# Mutations in a minibinder against killer cell lectin-like receptor subfamily F member 1

The target was killer cell lectin-like receptor subfamily F member 1 from Percomorphaceae, possibly a single domain of it, with the sequence: MMWSLLFMSLISLMLIPENRTWLDSLIYCRDHNMDLAYIHDNETQVWAELELQNSTSPFVWLGLHYTCTLGFWFWVGGHPLQYKNWDPNEKGANECDMSVAINKDNQYWYSKPDNETFNFMCII

The starting design was an 87-residue minibinder with the sequence: SRTLAEDAGFAEIALEVFQLAIRMGDSAPDIRKKYNALAKELRDLRKELKRVLRAGEGTEEDEAALRLVERLEREHRAAYEDAMAAQ

The two are predicted to dock like this:
Amino acid sequence: MMWSLLFMSLISLMLIPENRTWLDSLIYCRDHNMDLAYIHDNETQVWAELELQNSTSPFVWLGLHYTCTLGFWFWVGGHPLQYKNWDPNEKGANECDMSVAINKDNQYWYSKPDNETFNFMCII
Amino acid sequence: SRTLAEDAGFAEIALEVFQLAIRMGDSAPDIRKKYNALAKELRDLRKELKRVLRAGEGTEEDEAALRLVERLEREHRAAYEDAMAAQ
């Protein structure tokens, strides 16, 4: 319990090593009183990179989504997109139904169809 | 290939985006444009869910989705009215 409490207060991110669609990943996190991972600065990105070592998939879902209805990127939980870690060659969403996954090997962000199944990361 | 219930789940997320746009200080014309887009999506989902259920083709999941969509329509309108009153 001491380790778990200290660990939870220092690390807010948790990798779930199960392959799910983006929507099912979000539902899982919220059913467990968490949300899909929100990365707002370089420190949070570094913690996410450490959690990626537990991944069994090449990409890991984050809570960043593009909604065609409203036409912009947002973090679930109601946060604007400010800090970015896109692959330099990534063009952003030019199709509907796109969400963001972090690559295990290079830690860059990629837009992926939200019906693909990957491991995902929750934030407490 | 999404089910109607999945579409309702994504519409709930779109409502979160609409509420964020209001908090970010979108202009009244931009809020109205976003309101109309999501309101149309919710109305179309409600109509299709009702059609499927009346035809006896719906599932319990579709019944739950209809309740969700009707709640989202109310919340969406309320958020819009509050935002416009603050203008």

The site on the target comprised a helical face bearing Trp22, Leu23, Leu26 and Arg30, the strand residue His65, a loop-rich stretch from Thr67 to Pro80, and two acidic loop residues, Asp97 and Asp114. The binder's first helix lay across this surface, its second helix met the target around Thr69, Leu70 and Phe72, and its N-terminal loop reached the aspartates.

All structures and outcomes described here were computed, not measured. Each mutant was made from, and compared with, the best design up to that point, called the template.

## Lysine in place of Leu38

Leu38, in the binder's second helix, rested against the target's Thr69. With lysine in its place, binding was tentatively predicted to be reduced, and the starting design remained the template.

The lysine still touched Thr69, but the binder's Glu41 lost its hydrogen bond to that residue, and its Val17 and Ala21 lost contact with the target's Thr67 and Phe72, respectively. A long, charged side chain may have unsettled the seating of both helices.

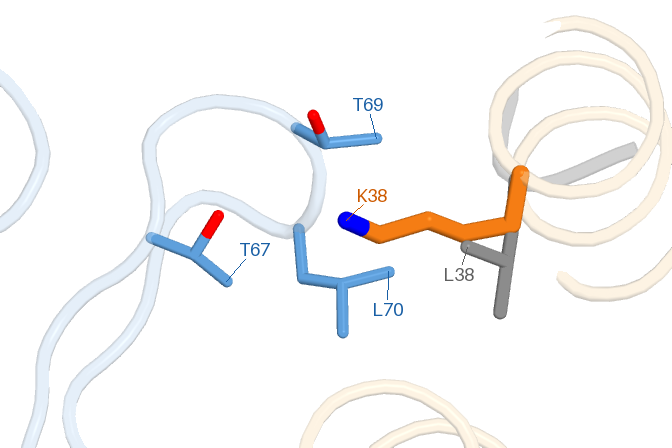
Lysine (orange) in place of the binder's Leu38 (gray), with the target's Thr67, Thr69 and Leu70 in blue. In every panel, a dashed line is a polar contact in that particular model; the description keeps to bonds found in a majority of the models.

## Leucine in place of Phe10

Phe10, in the binder's first helix, lay against the target's Trp22, Leu23, His65 and Asp114. Substituting leucine sent predicted binding sharply downward, and the mutation was discarded.

No reliable bound arrangement emerged. Leucine is hydrophobic, but its short, branched side chain may have been unable to reach into the space occupied by the ring.

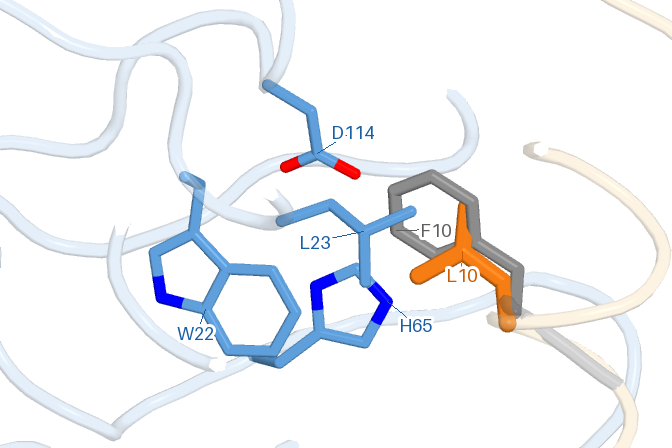
Leucine in place of Phe10, with the target's Trp22, Leu23, His65 and Asp114.

## Leucine in place of Glu41

Glu41, in the binder's second helix, formed a hydrogen bond with the target's Thr69. The leucine mutant was predicted to bind far more weakly than the template and was set aside.

This complex could not be modelled with confidence. A leucine side chain cannot form hydrogen bonds, so the loss of a polar partner for Thr69 was a plausible cause.

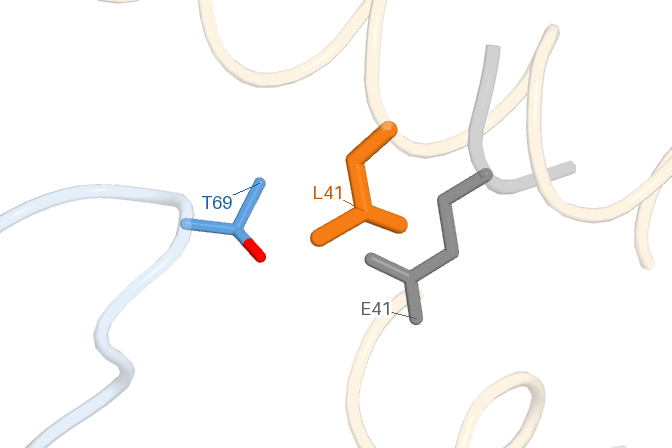
Leucine in place of Glu41, beside the target's Thr69.

## Leucine in place of Gly9

Gly9, in the binder's first helix, made no consistent contact with the target. Leucine at this position was predicted to favor complex formation, and the mutant became the template.

The new side chain packed against the target's Leu23, extending the hydrophobic contact along the helical face. Leucine also generally suits a helix better than glycine does, which may have contributed.

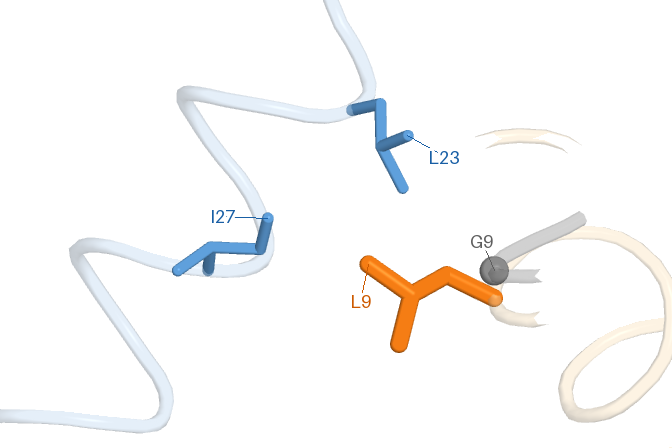
Leucine in place of Gly9, with the target's Leu23 and Ile27.

## Alanine in place of Pro29

Pro29, in the binder's second helix, had no lasting contact with the target. After its replacement with alanine, binding appeared essentially unchanged in the prediction, and the template kept its proline.

Alanine likewise stayed clear of the target. Any effect on local backbone flexibility seemed to matter little to the interface.

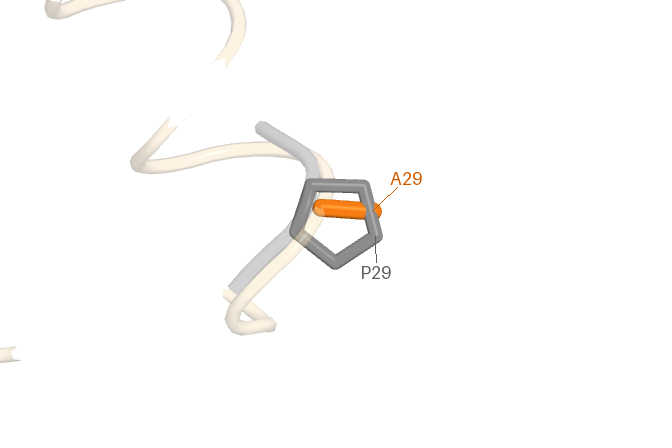
Alanine in place of Pro29, with no target residue near enough to be drawn.

## Phenylalanine in place of Leu9

The binder's newly introduced Leu9 touched the target's Leu23. With phenylalanine there, computed binding moved steeply downward, so leucine was retained.

The ring reached the target's Leu26 and Ile27 as well as Leu23, so the wider contact did not explain the decline. One possibility was that a bulky, rigid side chain fitted between the helices only at a cost to the surrounding packing.

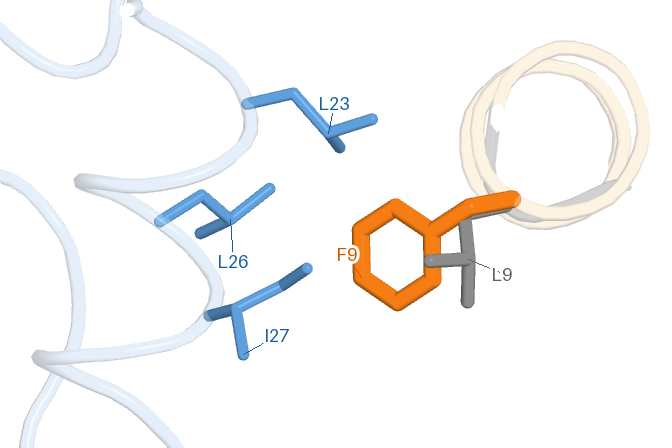
Phenylalanine in place of Leu9, with the target's Leu23, Leu26 and Ile27.

## Leucine in place of Met24

Met24, late in the binder's first helix, lay on the target's Pro80. The leucine mutant and the template were predicted to bind about equally, and the template stood.

Leucine preserved the contact with Pro80. A hydrogen bond present in the template, from the binder's Glu16 to the backbone of the target's Gly77, disappeared without evident penalty.

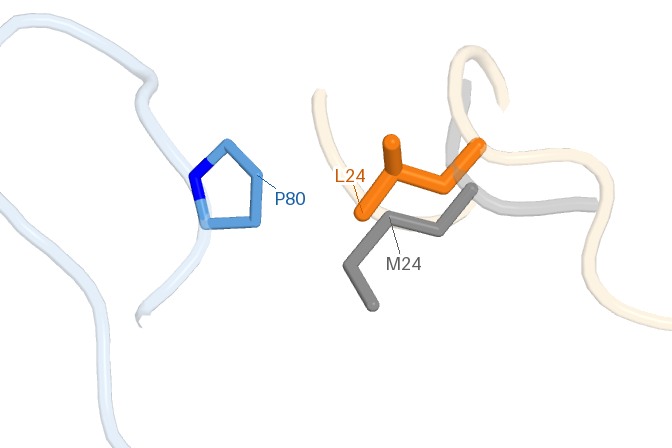
Leucine in place of Met24, beside the target's Pro80.

## Asparagine in place of Glu16

Glu16, in the binder's first helix, formed a salt bridge with the target's Arg30 in addition to its hydrogen bond with the Gly77 backbone. Asparagine was predicted to disfavor complex formation and was not adopted.

Shorter and uncharged, it made no stable contact with the target. Since the Gly77 bond had been dispensable in the preceding mutant, the missing salt bridge was the likelier cause.

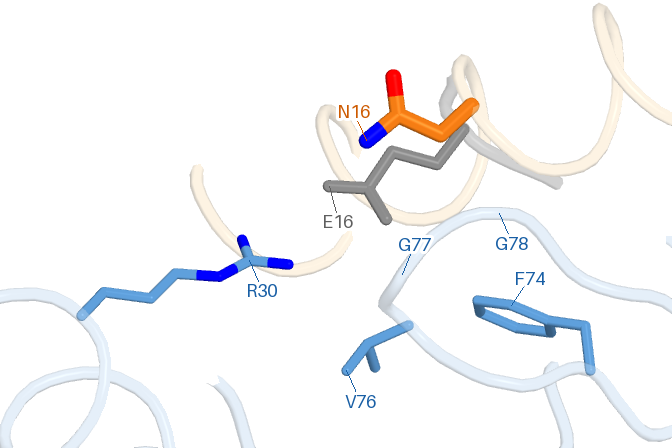
Asparagine in place of Glu16, with the target's Arg30, Phe74, Val76, Gly77 and Gly78.

## Glutamine in place of Glu41

The binder's Glu41, hydrogen-bonded to the target's Thr69, was next changed to glutamine. Modelled binding was, tentatively, unchanged, and glutamate stayed in the template.

Glutamine maintained the hydrogen bond. Taken with the leucine mutant, this suggested that the position needed a polar group able to reach Thr69, whereas the negative charge was optional.

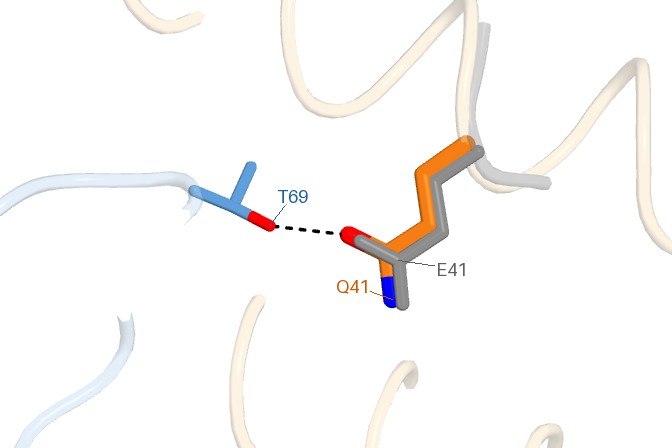
Glutamine in place of Glu41, beside the target's Thr69.

## Glutamine in place of Met24

Glutamine was also tried in place of the binder's Met24, which packed against the target's Pro80. Predicted binding shifted in neither direction to any clear extent, and methionine was kept.

Glutamine only grazed Pro80. Because both a hydrophobic and a polar replacement were tolerated, this contact probably contributed little.

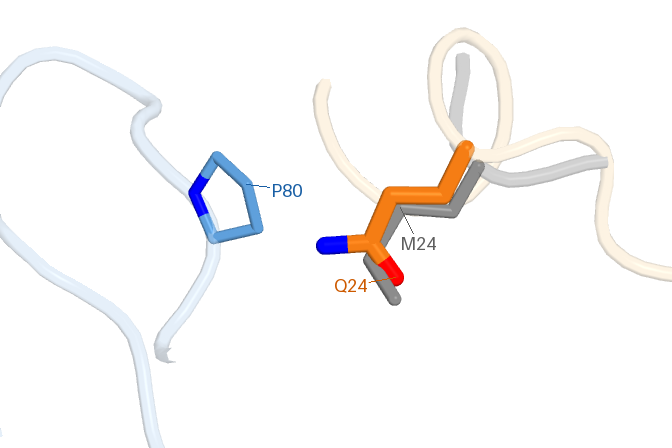
Glutamine in place of Met24, beside the target's Pro80.

## Phenylalanine in place of Arg2

Arg2, in the binder's N-terminal loop, lay against the target's Asp97 and formed salt bridges with both Asp97 and Asp114. Relative to the template, the phenylalanine mutant was expected to bind much more weakly, and it was dropped.

The prediction gave no dependable placement of the binder. An aromatic ring offers the two carboxylates no countercharge, so the mutation probably removed an electrostatic anchor.

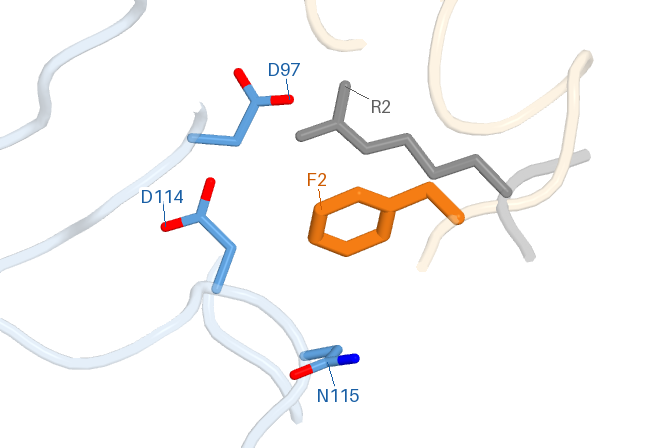
Phenylalanine in place of Arg2, with the target's Asp97, Asp114 and Asn115.

## Arginine in place of Phe10

In the current template, the binder's Phe10 contacted the target's Trp22, Leu23 and His65. Arginine in its place was predicted to disfavor complex formation strongly, and phenylalanine remained.

The arginine abandoned those residues and formed salt bridges with the target's Asp97 and Asp114, while the binder's Arg2 lost its bridge to Asp114. The mutant had apparently given up hydrophobic packing to compete for charges that already had a partner.

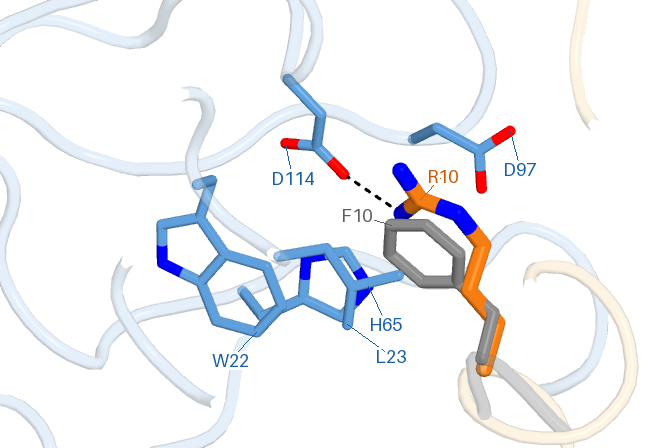
Arginine in place of Phe10, with the target's Trp22, Leu23, His65, Asp97 and Asp114.

## Phenylalanine in place of Ile13

Ile13, in the binder's first helix, sat against the target's Trp22, Leu26 and Phe74. After mutation to phenylalanine, binding was provisionally predicted to be greatly reduced, and the template was unaltered.

The ring kept all three contacts and added the target's Leu23, so contacts alone did not account for the result. As at position 9, the space may have suited an aliphatic side chain better than a larger aromatic one.

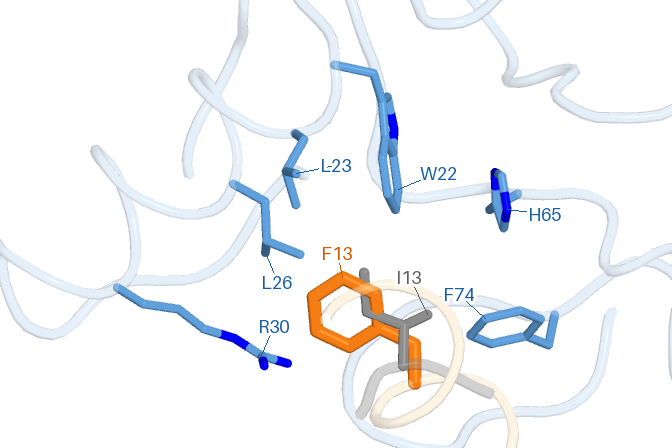
Phenylalanine in place of Ile13, with the target's Trp22, Leu23, Leu26, His65 and Phe74.

## Glutamate in place of Leu38

The binder's Leu38, which packed against the target's Thr69, was this time replaced by glutamate. The predicted effect on binding was large and downward, and leucine was kept.

Glutamate made only glancing contact with the target's Thr69 and Leu70. With both charges having fared worse than leucine, the position appeared to prefer a nonpolar side chain.

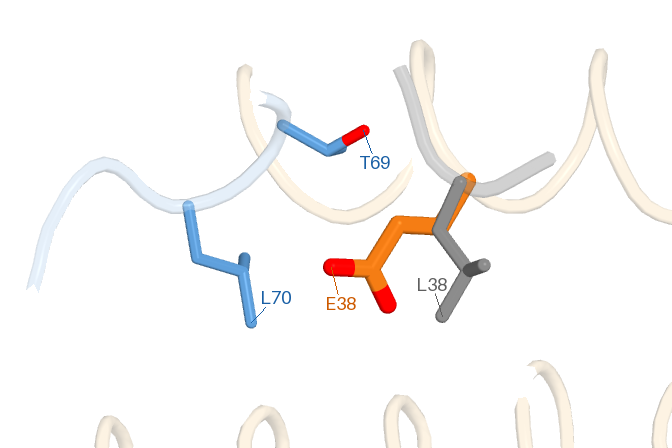
Glutamate in place of Leu38, with the target's Thr69 and Leu70.

## Tryptophan in place of Leu20

Leu20, in the binder's first helix, lay along the target's Gly78, His79 and Pro80. The tryptophan mutant was predicted to bind more tightly than the template and succeeded it, carrying Leu9 forward.

Tryptophan covered the same residues and added a hydrogen bond to the Gly78 backbone, although the binder's Glu16 lost its bond to the target's Gly77. This loop seemed able to accommodate a broad, flat ring.

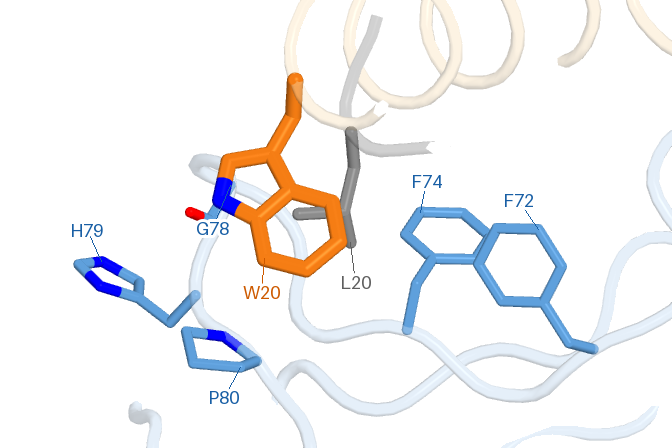
Tryptophan in place of Leu20, with the target's Phe72, Phe74, Gly78, His79 and Pro80.

## Glycine in place of Val17

Val17, in the binder's first helix, pressed against the target's Leu70, Phe72 and Phe74. Glycine here was predicted to favor complex formation strongly, and the mutant, which retained Leu9 and Trp20, became the template.

Glycine itself scarcely touched those three residues, but its neighbors gained contacts. The binder's Ile13 reached the target's His65, Ala21 packed against Phe72, and Glu16 recovered its bond to Gly77. Removing the branched side chain may have let the helix settle closer, outweighing glycine's usual cost to helix stability. Trp20 lost its hydrogen bond to Gly78, suggesting that this bond was not essential.

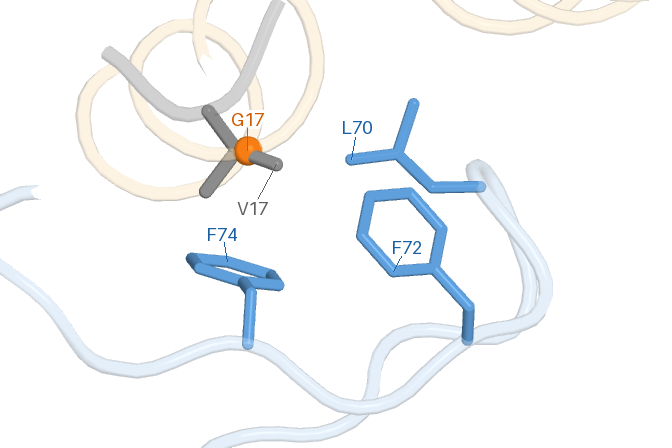
Glycine in place of Val17, with the target's Leu70, Phe72 and Phe74.

## Methionine in place of Phe10

In this template, the binder's Phe10 touched the target's Trp22, Leu23, His65 and Asp114. With methionine in its place, binding was tentatively predicted to be about the same, and the mutation was not carried forward.

Methionine held only Trp22 and Leu23. The binder's Arg2 lost its bridge to Asp114, its Ile13 left His65, and its Glu6 came near the target's like-charged Asp24, so the contacts did not explain the tolerance. A long, flexible, nonpolar chain may have substituted for the ring better than leucine or arginine, although those were tried on earlier templates.

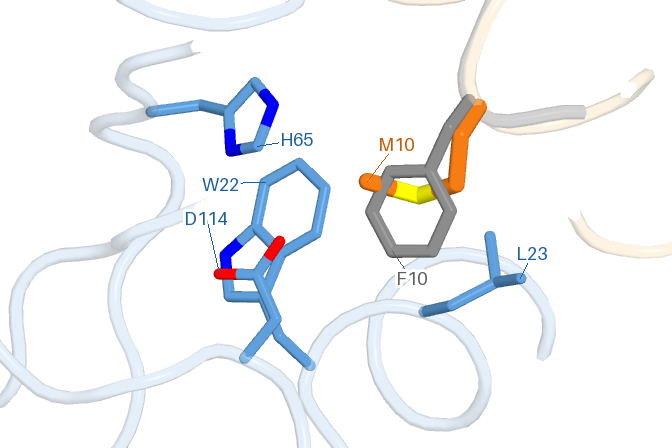
Methionine in place of Phe10, with the target's Trp22, Leu23, His65 and Asp114.

## The resulting design and the requirements of the site

The best design carried leucine in place of Gly9, tryptophan in place of Leu20 and glycine in place of Val17. Its interface was modelled with confidence, and it was predicted to bind far better than the starting design.

Its sequence was: SRTLAEDALFAEIALEGFQWAIRMGDSAPDIRKKYNALAKELRDLRKELKRVLRAGEGTEEDEAALRLVERLEREHRAAYEDAMAAQ

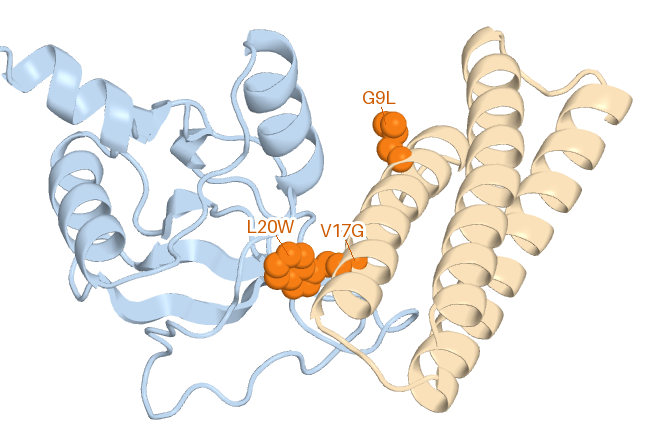
The whole final complex, with the target in pale blue, the binder in pale orange and the side chains that differ from the start as orange spheres.

The predictions favored a first helix whose hydrophobic side chains matched the available space. Against the target's Trp22, Leu23 and Leu26, this meant leucine at binder position 9, phenylalanine or possibly methionine at 10, and isoleucine at 13. They also favored glycine at 17, opposite the target's Leu70, Phe72 and Phe74, and tryptophan at 20, over Gly78 to Pro80.

Around this core, they favored arginine at binder position 2 for the target's Asp97 and Asp114, and glutamate at 16 for Arg30. The target's Thr69 was best served by a nonpolar residue at 38 and a hydrogen-bonding glutamate or glutamine at 41. Positions 24 and 29 tolerated the replacements tried.

The predictions argued against phenylalanine at 9 or 13, leucine or arginine at 10, either charge at 38, and removal of the polar interactions at 2, 16 and 41. Overall, they favored a close fit of the helix as a whole over wider contact by any single side chain.